# Editing a minibinder against an aminoglycoside phosphotransferase

The site on this aminoglycoside phosphotransferase from Chromatiales mixes acidic and basic side chains with nonpolar patches. A binder must cover the greasy surfaces without stranding charged groups away from water or a partner.

Target sequence: MNGLAWDDARARRAREWARRQLGAAQEPALEPAAADASSRRYFRIQVPGDGSRIIMDAPEQSEAVAAFVRIAGLLAEAGIHAPQIEAADLEHGLLLLTDLGHRTYLQALHEGDDPQPLLDAAVDALIRAQATVPVDGLPAYDEARLRGELELFTDWYLPCCCGVASAEARRRLRGGLDDLLERVGGQARAFCHRDYMPRNLMVCTPLPGVLDFQDAVAGPVTYDAVSLLRDAFISWPREREVATLQRYHRRARAAGVPVPEGFEAFWADCQWMGVQRHLKVLGIFARLAYRDGKPRYLTDAPRFFAYLRAAAEEQAALRPLVDEVLALAAVPGRVSYAEVD

Starting minibinder, 94 residues: MSERLEEALQQLEDKVKELLKTHDLKEARDAFIELFDEAFPGASPEERREAMKFFFEVDKEFRDDHDGDGGDDDDDDDDDDDDDFFDDDDDYYR

In silico complex, binder last:
Amino acid sequence: MNGLAWDDARARRAREWARRQLGAAQEPALEPAAADASSRRYFRIQVPGDGSRIIMDAPEQSEAVAAFVRIAGLLAEAGIHAPQIEAADLEHGLLLLTDLGHRTYLQALHEGDDPQPLLDAAVDALIRAQATVPVDGLPAYDEARLRGELELFTDWYLPCCCGVASAEARRRLRGGLDDLLERVGGQARAFCHRDYMPRNLMVCTPLPGVLDFQDAVAGPVTYDAVSLLRDAFISWPREREVATLQRYHRRARAAGVPVPEGFEAFWADCQWMGVQRHLKVLGIFARLAYRDGKPRYLTDAPRFFAYLRAAAEEQAALRPLVDEVLALAAVPGRVSYAEVD
Amino acid sequence: MSERLEEALQQLEDKVKELLKTHDLKEARDAFIELFDEAFPGASPEERREAMKFFFEVDKEFRDDHDGDGGDDDDDDDDDDDDDFFDDDDDYYR
Repeated sequence: MNGLAWDDARARRAREWARRQLGAAQEPALEPAAADASSRRYFRIQVPGDGSRIIMDAPEQSEAVAAFVRIAGLLAEAGIHAPQIEAADLEHGLLLLTDLGHRTYLQALHEGDDPQPLLDAAVDALIRAQATVPVDGLPAYDEARLRGELELFTDWYLPCCCGVASAEARRRLRGGLDDLLERVGGQARAFCHRDYMPRNLMVCTPLPGVLDFQDAVAGPVTYDAVSLLRDAFISWPREREVATLQRYHRRARAAGVPVPEGFEAFWADCQWMGVQRHLKVLGIFARLAYRDGKPRYLTDAPRFFAYLRAAAEEQAALRPLVDEVLALAAVPGRVSYAEVD
Repeated sequence: MSERLEEALQQLEDKVKELLKTHDLKEARDAFIELFDEAFPGASPEERREAMKFFFEVDKEFRDDHDGDGGDDDDDDDDDDDDDFFDDDDDYYR
């Protein structure tokens, strides 16, 4: 597999740059640590006698690199285990990072590891970030952003997957989406990772290692807890969700995180937050499939419709919106996205 | 794809190309949905998905013929912040 498109002149210069930063005498082995070489790329290097490192290669993406550096620093100050920056060439968009290993939470769970210690550690790390990271320096996850994300569902999923033109989808869903945004927008704000899921959490010491934080914002306090438990790639029985969120809620309250005082109100907020997130994800999956030629994510669409149904069962006020979504999408439990290609 | 569906889509190809010349991608797609509904009434969900695949295949060919830059229309970019959510190659350490 060596000598493929990822192993270009820039990748080789990044390796030599990293070699010099580490003072290594021999050329390190280089391999891709991410599949898409057309945007931000990650490489792993193995330095004899000094272990492995990660190179982040983000040419002409100075804003994204600056965000990564800023958020990584905030997480380190809060005591969150995230990649540490060992060297930077900001002019050329290169970061040399500590390597948190190969084993994600998602992989560990699929291999049969006990979920309880993993979830407990993820919950505790999230609470620490929410209680400690100052939100004043973070971009706002404001009503306009939340609305734009919901428009991915009406602009992409319903037209492309269901044959409902976006103007009709918007008209039919407007009232329900406005109510959703009002309810979610009324939540208190905290540090929000935006992608706090098992595939972005590493099994390492200390547990967990937190990846992909560079898009963090000041957002609805329930967002990341929902992301952790209603994941794109693994689902939990209700009993586990409830128990984990009860532990989160109790400990978040004790730490001063601005969740609702009672668990029932917090649980309700999680249901509303989940609907916003899952409509967004369905829209993203449709756009990836149809505009970008990446259909594999649509195979998980039934999971997200199941989450929507579950939220409406937990919160009767969500039924008008969810019922209309399911009607427009023509989603019986047995019809699948297998026909995407 | 049935022969009936394939014939309907082939008859729409020139109209799809015309829409792509005169509208942005989302507008052309929405107009295509209406054209397809008129040309092939009562389509099943599977037939609608096949029609949508046809639309984006024509779009890809149209952009390859006219732009030569891969048919990417990032200039509209109102949704691009969200692409990285699941398209970060899903394997920072994988």

All structures and binding effects described here were computed, not measured.

The starting binder used its second and third helices to contact the target around Trp156, Pro159 and Ser166. Its long acidic tail carried aromatic residues to nonpolar surfaces near target Phe285 and Ile54. Each trial edited the current lead, meaning the best design so far.

## Trial 1: Ile33 to Phe

Changing Ile33 to Phe in the binder's second helix lowered predicted affinity. Isoleucine had rested against target Pro159 and Gly163, whereas phenylalanine found no stable partner, and binder Asp30 lost its hydrogen bonds to target Ser166. The ring was probably too bulky to sit so close to the target backbone.

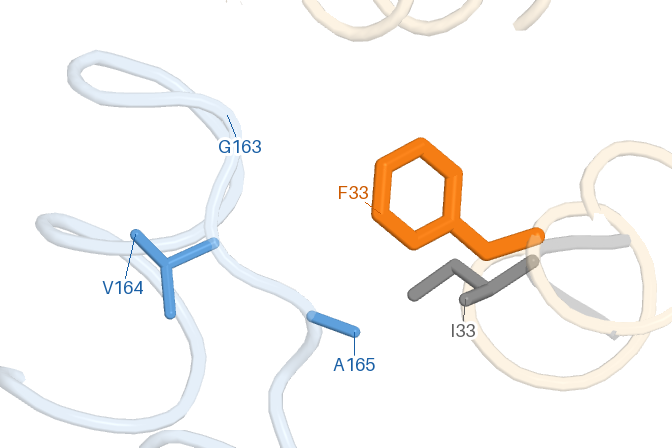
Ile33 to Phe near target Gly163, Val164 and Ala165, with the old binder overlaid on the new pose, the old side chain gray, the new orange and target residues blue. Throughout, dashed lines are the polar contacts of just the one model drawn; the text counts only contacts that most of the models share.

## Trial 2: Arg29 to Leu and Asp89 to His

With Arg29 to Leu and Asp89 to His, computed binding went down sharply. In the second helix, leucine touched target Pro159 and Cys160 but could not replace arginine's hydrogen bond to the target Asp155 backbone. In the tail, histidine settled against target Ala35, which aspartate had only grazed. Binder Met52 also left target Cys160 and Tyr290. Neither edit could be blamed individually.

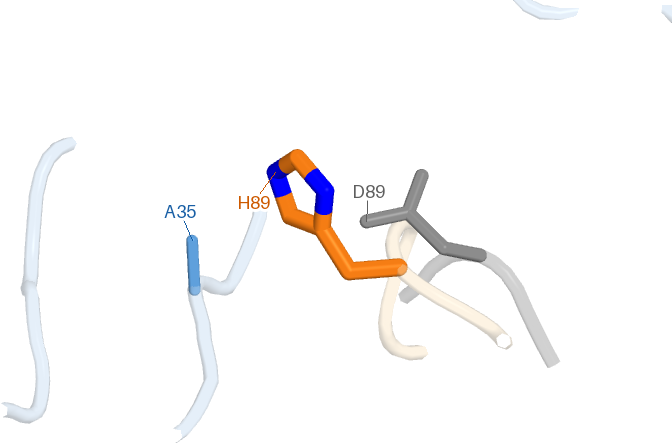
Asp89 to His beside target Ala35, with the old binder overlaid on the new pose.

## Trial 3: Asp30 to Thr and Phe85 to Ala

The design combining Asp30 to Thr and Phe85 to Ala was predicted to bind far worse. Binder Asp30 had hydrogen-bonded to the backbone and side chain of target Ser166, while Phe85 in the tail lay against target Asp195. Removing the carboxylate or the ring may have loosened the interface, but the variant could not be placed reliably enough to tell.

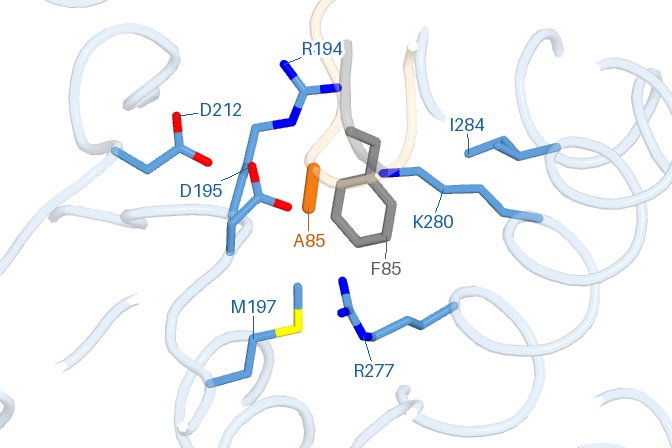
Phe85 to Ala, with target Arg194, Asp195, Met197 and Ile284.

## Trial 4: Arg49 to Trp and Asp91 to Arg

Predicted affinity fell steeply after Arg49 to Trp and Asp91 to Arg. Arg49, in the binder's third helix, had only brushed target Cys161 and Tyr290, and tail residue Asp91 had touched target Ala34. No trustworthy pose emerged, and these modest contacts did not explain so large a loss.

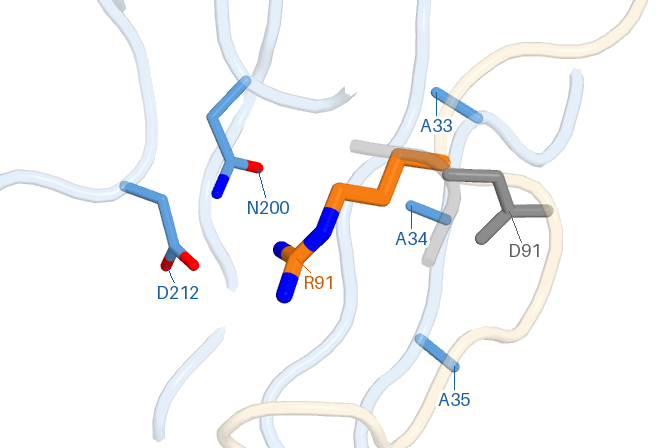
Asp91 to Arg, with target Ala33, Ala34 and Ala35.

## Trial 5: Asp89 to Glu

Asp89 to Glu left computed binding essentially unchanged. The longer tail side chain exchanged glancing contact with target Ala34 and Ala35 for a salt bridge to target Arg296. Such pairs often gain little, because water already solvates both charges well. The edit was not kept.

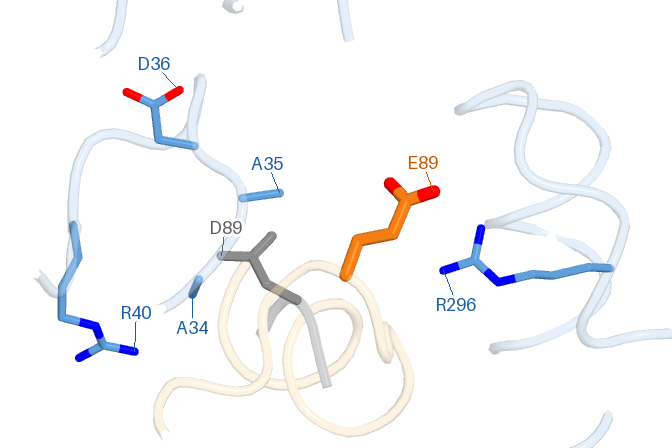
Asp89 to Glu, with target Ala34, Ala35 and Arg296.

## Trial 6: Asp30 to Glu and Asp82 to Glu

Together, Asp30 to Glu and Asp82 to Glu made a design that was inferior by the score. Binder Glu30 retained the hydrogen bonds to target Ser166. In the tail, Glu82 lost the salt bridge to target Arg194 while staying near the negative target Glu149. Uncompensated repulsion may have contributed, though neither edit was tested alone.

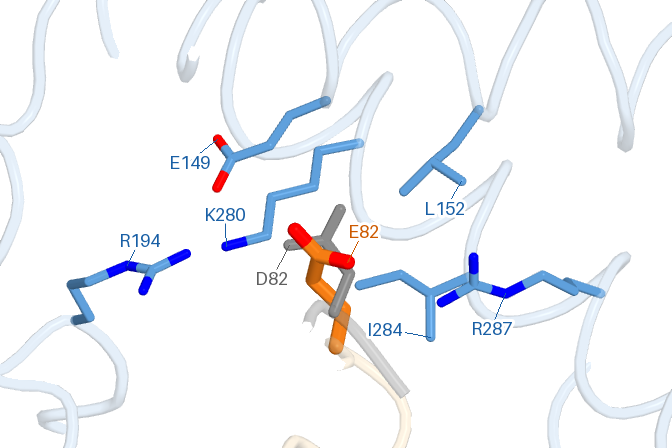
Asp82 to Glu, with target Glu149, Arg194 and Ile284.

## Trial 7: Arg49 to Tyr and Tyr92 to Val

Predicted affinity was lower with Arg49 to Tyr and Tyr92 to Val. Binder Tyr92 had lain against target Tyr42, Ile54 and Leu211; the smaller valine met target His102 instead. The pose shifted, and binder Tyr49 reached target Arg334. Lost aromatic packing was a plausible cause, but could not be separated from the helix edit.

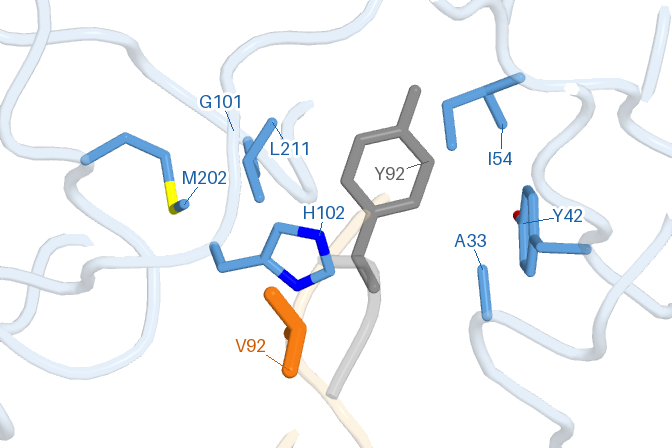
Tyr92 to Val, with target Tyr42, Ile54, His102 and Leu211.

## Trial 8: Lys26 to Met and Phe86 to Leu

Lys26 to Met and Phe86 to Leu made no appreciable difference to predicted affinity and were not retained. In the second helix, methionine gave up the salt bridge to target Asp155 but lay against it and target Trp156. Binder Phe86 had filled a pocket lined by target Ala232, Phe233, Val281, Ile284, Phe285 and Tyr297. Leucine kept part of that packing and added target Met197, suggesting that an aliphatic group could also serve there.

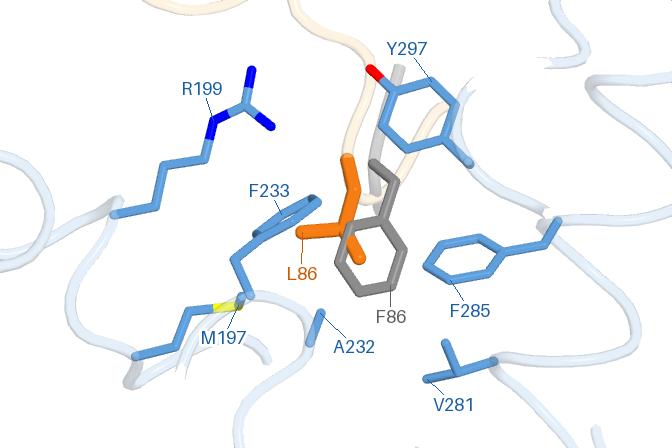
Phe86 to Leu, with target Met197, Phe233, Phe285 and Tyr297.

## Trial 9: Arg49 to Gln and Phe86 to Asp

Computed binding went up with Arg49 to Gln and Phe86 to Asp, and this design became the current lead. Binder Gln49 only skimmed target Tyr290. Binder Asp86 lay outside the nonpolar pocket, against target Leu288, and in the shifted pose binder Phe85 gained contact with target Phe285.

Burying a carboxylate among hydrocarbons is costly, and the flexible tail apparently avoided this by offering the neighboring ring instead. The gain came despite binder Asp83 losing salt bridges to target Arg287 and Arg291, and could be credited only to the pair of edits.

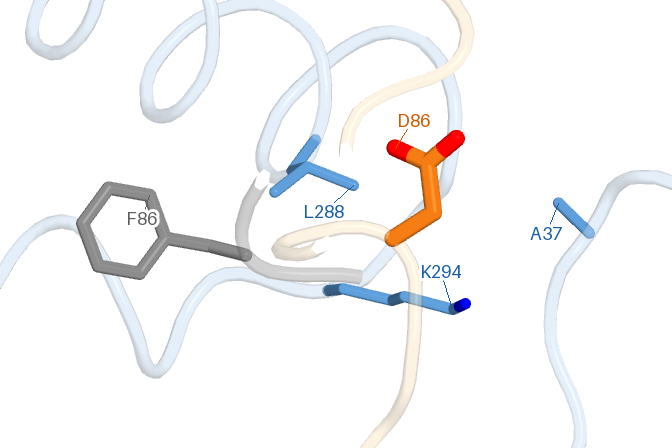
Phe86 to Asp, with target Ala37, Leu288 and Lys294 and the old binder overlaid on the new pose.

## Trial 10: Lys26 to Thr and Asp30 to Ile

Introducing Lys26 to Thr and Asp30 to Ile sent predicted affinity far below that of the current lead. Threonine could not reproduce lysine's salt bridge to target Asp155, nor isoleucine the aspartate's hydrogen bonds to target Ser166. That may have unmoored the second helix, although the new pose was too uncertain to interpret.

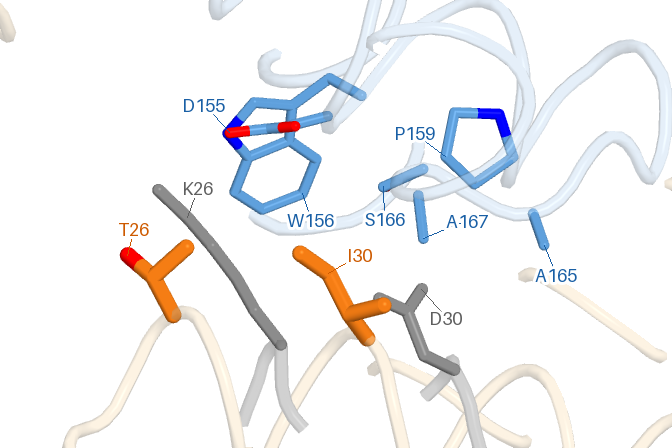
Lys26 to Thr and Asp30 to Ile, with target Asp155, Trp156 and Ser166.

## Trial 11: Asp77 to Met

After Asp77 to Met, computed binding held steady, and the current lead stayed. Neither side chain made lasting contact with the target, so methionine presumably had no surface against which to bury itself.

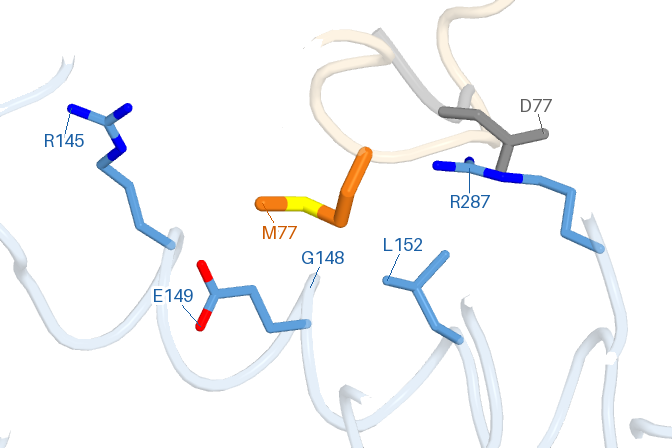
Asp77 to Met, with target Arg145, Glu149 and Leu152 and the old binder overlaid on the new pose.

## Trial 12: Tyr93 to Ile

The Tyr93 to Ile variant was predicted to bind about equally well and was set aside. Near the tail's tip, tyrosine had contacted target Tyr42, Ile54 and Leu211 and hydrogen-bonded to the target Leu100 backbone. Isoleucine kept only target Tyr42, implying that the other contacts added little overall.

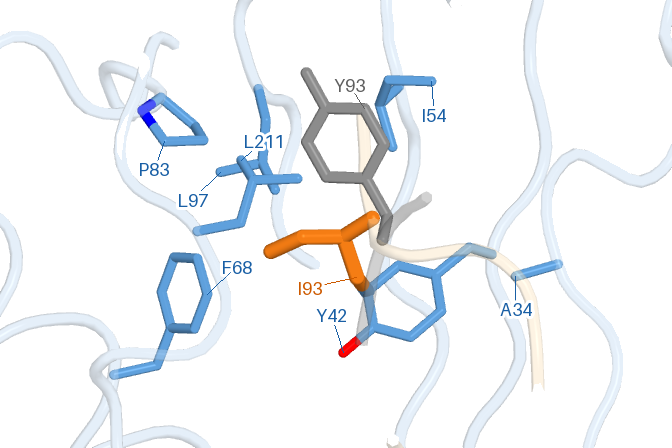
Tyr93 to Ile, with target Tyr42, Ile54 and Leu211.

## Trial 13: Arg29 to Ile

Predicted affinity rose with Arg29 to Ile, which joined Gln49 and Asp86 in the current lead. Isoleucine lost the hydrogen bond to the target Asp155 backbone but stayed against target Pro159. Nearby, binder Leu25 gained target Trp156 and Arg291, and binder Ile33 gained target Ala165, though some other packing was lost.

A compact nonpolar side chain may have seated the helix better against the proline ring. Leucine's poor showing in trial 2 could have reflected its different shape, the accompanying His89 or the earlier background.

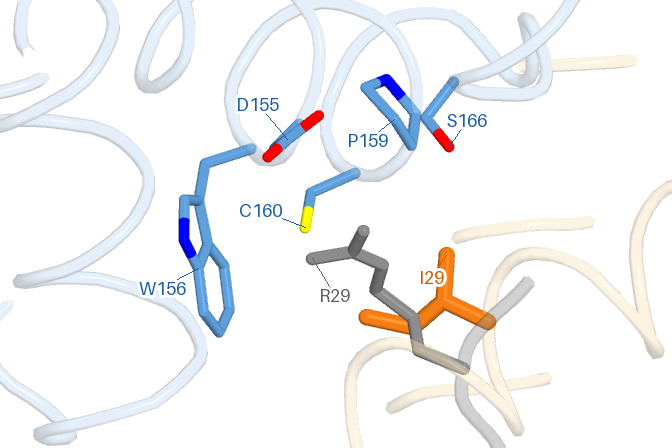
Arg29 to Ile, with target Asp155, Trp156 and Pro159.

## Trial 14: Asp83 to Glu

Asp83 to Glu was level with the current lead by the score and was not adopted. This tail acid moved from the vicinity of target Asp36 to that of target Asp215, apparently trading one repulsion for another.

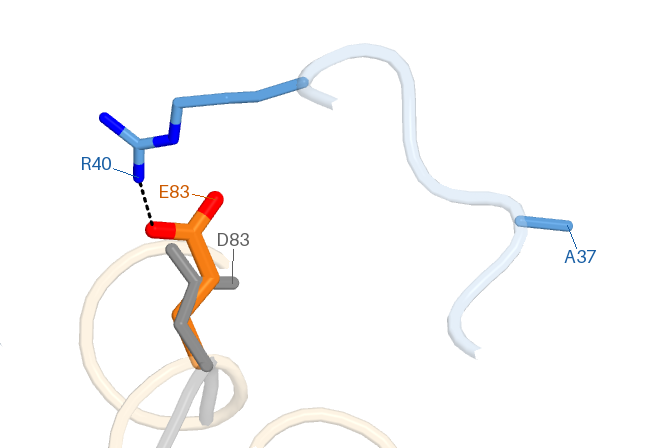
Asp83 to Glu, with target Ala37 and Arg40.

## Trial 15: Asp79 to Arg

Reversing a tail charge with Asp79 to Arg left predicted affinity about the same and the current lead in place. The pose shifted and binder Asp84 moved away from the like-charged target Asp195, but neither residue at position 79 engaged the target consistently.

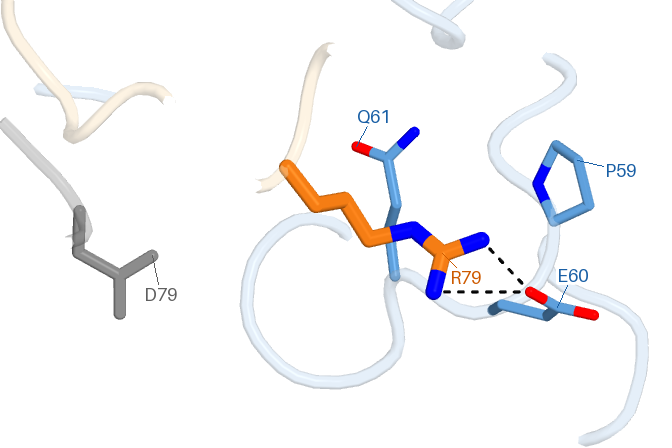
Asp79 to Arg, with target Pro59, Glu60 and Gln61 and the old binder overlaid on the new pose.

## Trial 16: Asp79 to Arg and Phe85 to Tyr

Computed binding hardly moved with Asp79 to Arg and Phe85 to Tyr, and neither was kept. Binder Arg79 again had no stable partner. In the current lead, Phe85 occupied the pocket originally held by binder Phe86. Tyrosine kept much of that packing, losing target Phe233 and Tyr297 but gaining target Met197 and a hydrogen bond to target Arg277. These changes may have offset each other.

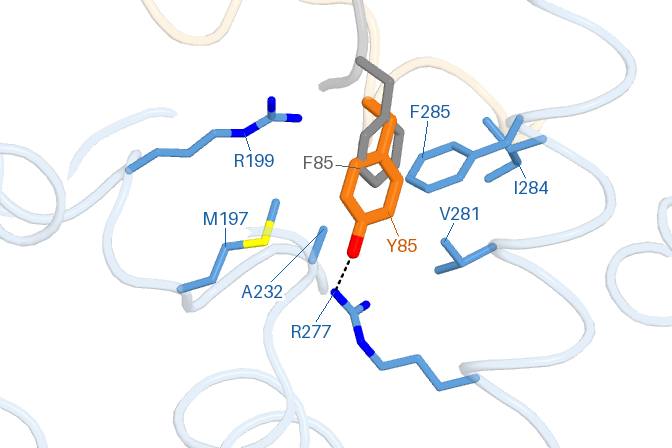
Phe85 to Tyr, with target Met197, Arg277, Val281 and Phe285.

## The resulting design

The best design came from trial 13 and carried Arg29 to Ile, Arg49 to Gln and Phe86 to Asp. It was predicted to bind far better than the start, with a confidently modelled interface.

Final sequence: MSERLEEALQQLEDKVKELLKTHDLKEAIDAFIELFDEAFPGASPEERQEAMKFFFEVDKEFRDDHDGDGGDDDDDDDDDDDDDFDDDDDDYYR

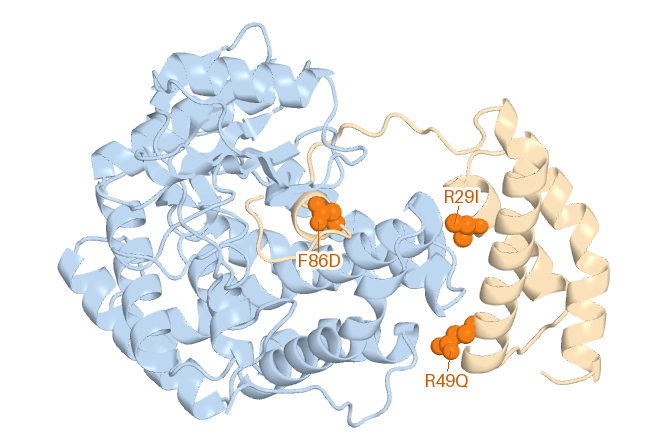
The final complex, with the target pale blue, the binder pale orange and side chains that differ from the start as orange spheres.

## What this target wants from a binder

On the binder's second helix, the predictions favored compact nonpolar residues, Ile29 and Ile33, against target Pro159. Beside them, binder Lys26 paired with target Asp155, although methionine was tolerated in a paired edit, and binder Asp30 hydrogen-bonded to target Ser166. Every design replacing Asp30 had lower predicted affinity, though each carried a second edit. Binder Leu25, Met52 and Phe56 added nonpolar contacts but were never varied.

In the tail, the predictions favored a large hydrophobic side chain in the pocket around target Phe285, supplied by binder Phe85 or comparably by tyrosine, with Asp86 next door and Gln49 on the third helix. Tail acids formed salt bridges to target Arg194, Arg287 and Arg296, while single edits at binder positions 77, 79, 83, 89 and 93 mattered little.

The predictions argued against a bulky ring at binder position 33 and, less certainly, against removing the polar contacts at 26 and 30 together or stripping the rings from 85 or 92.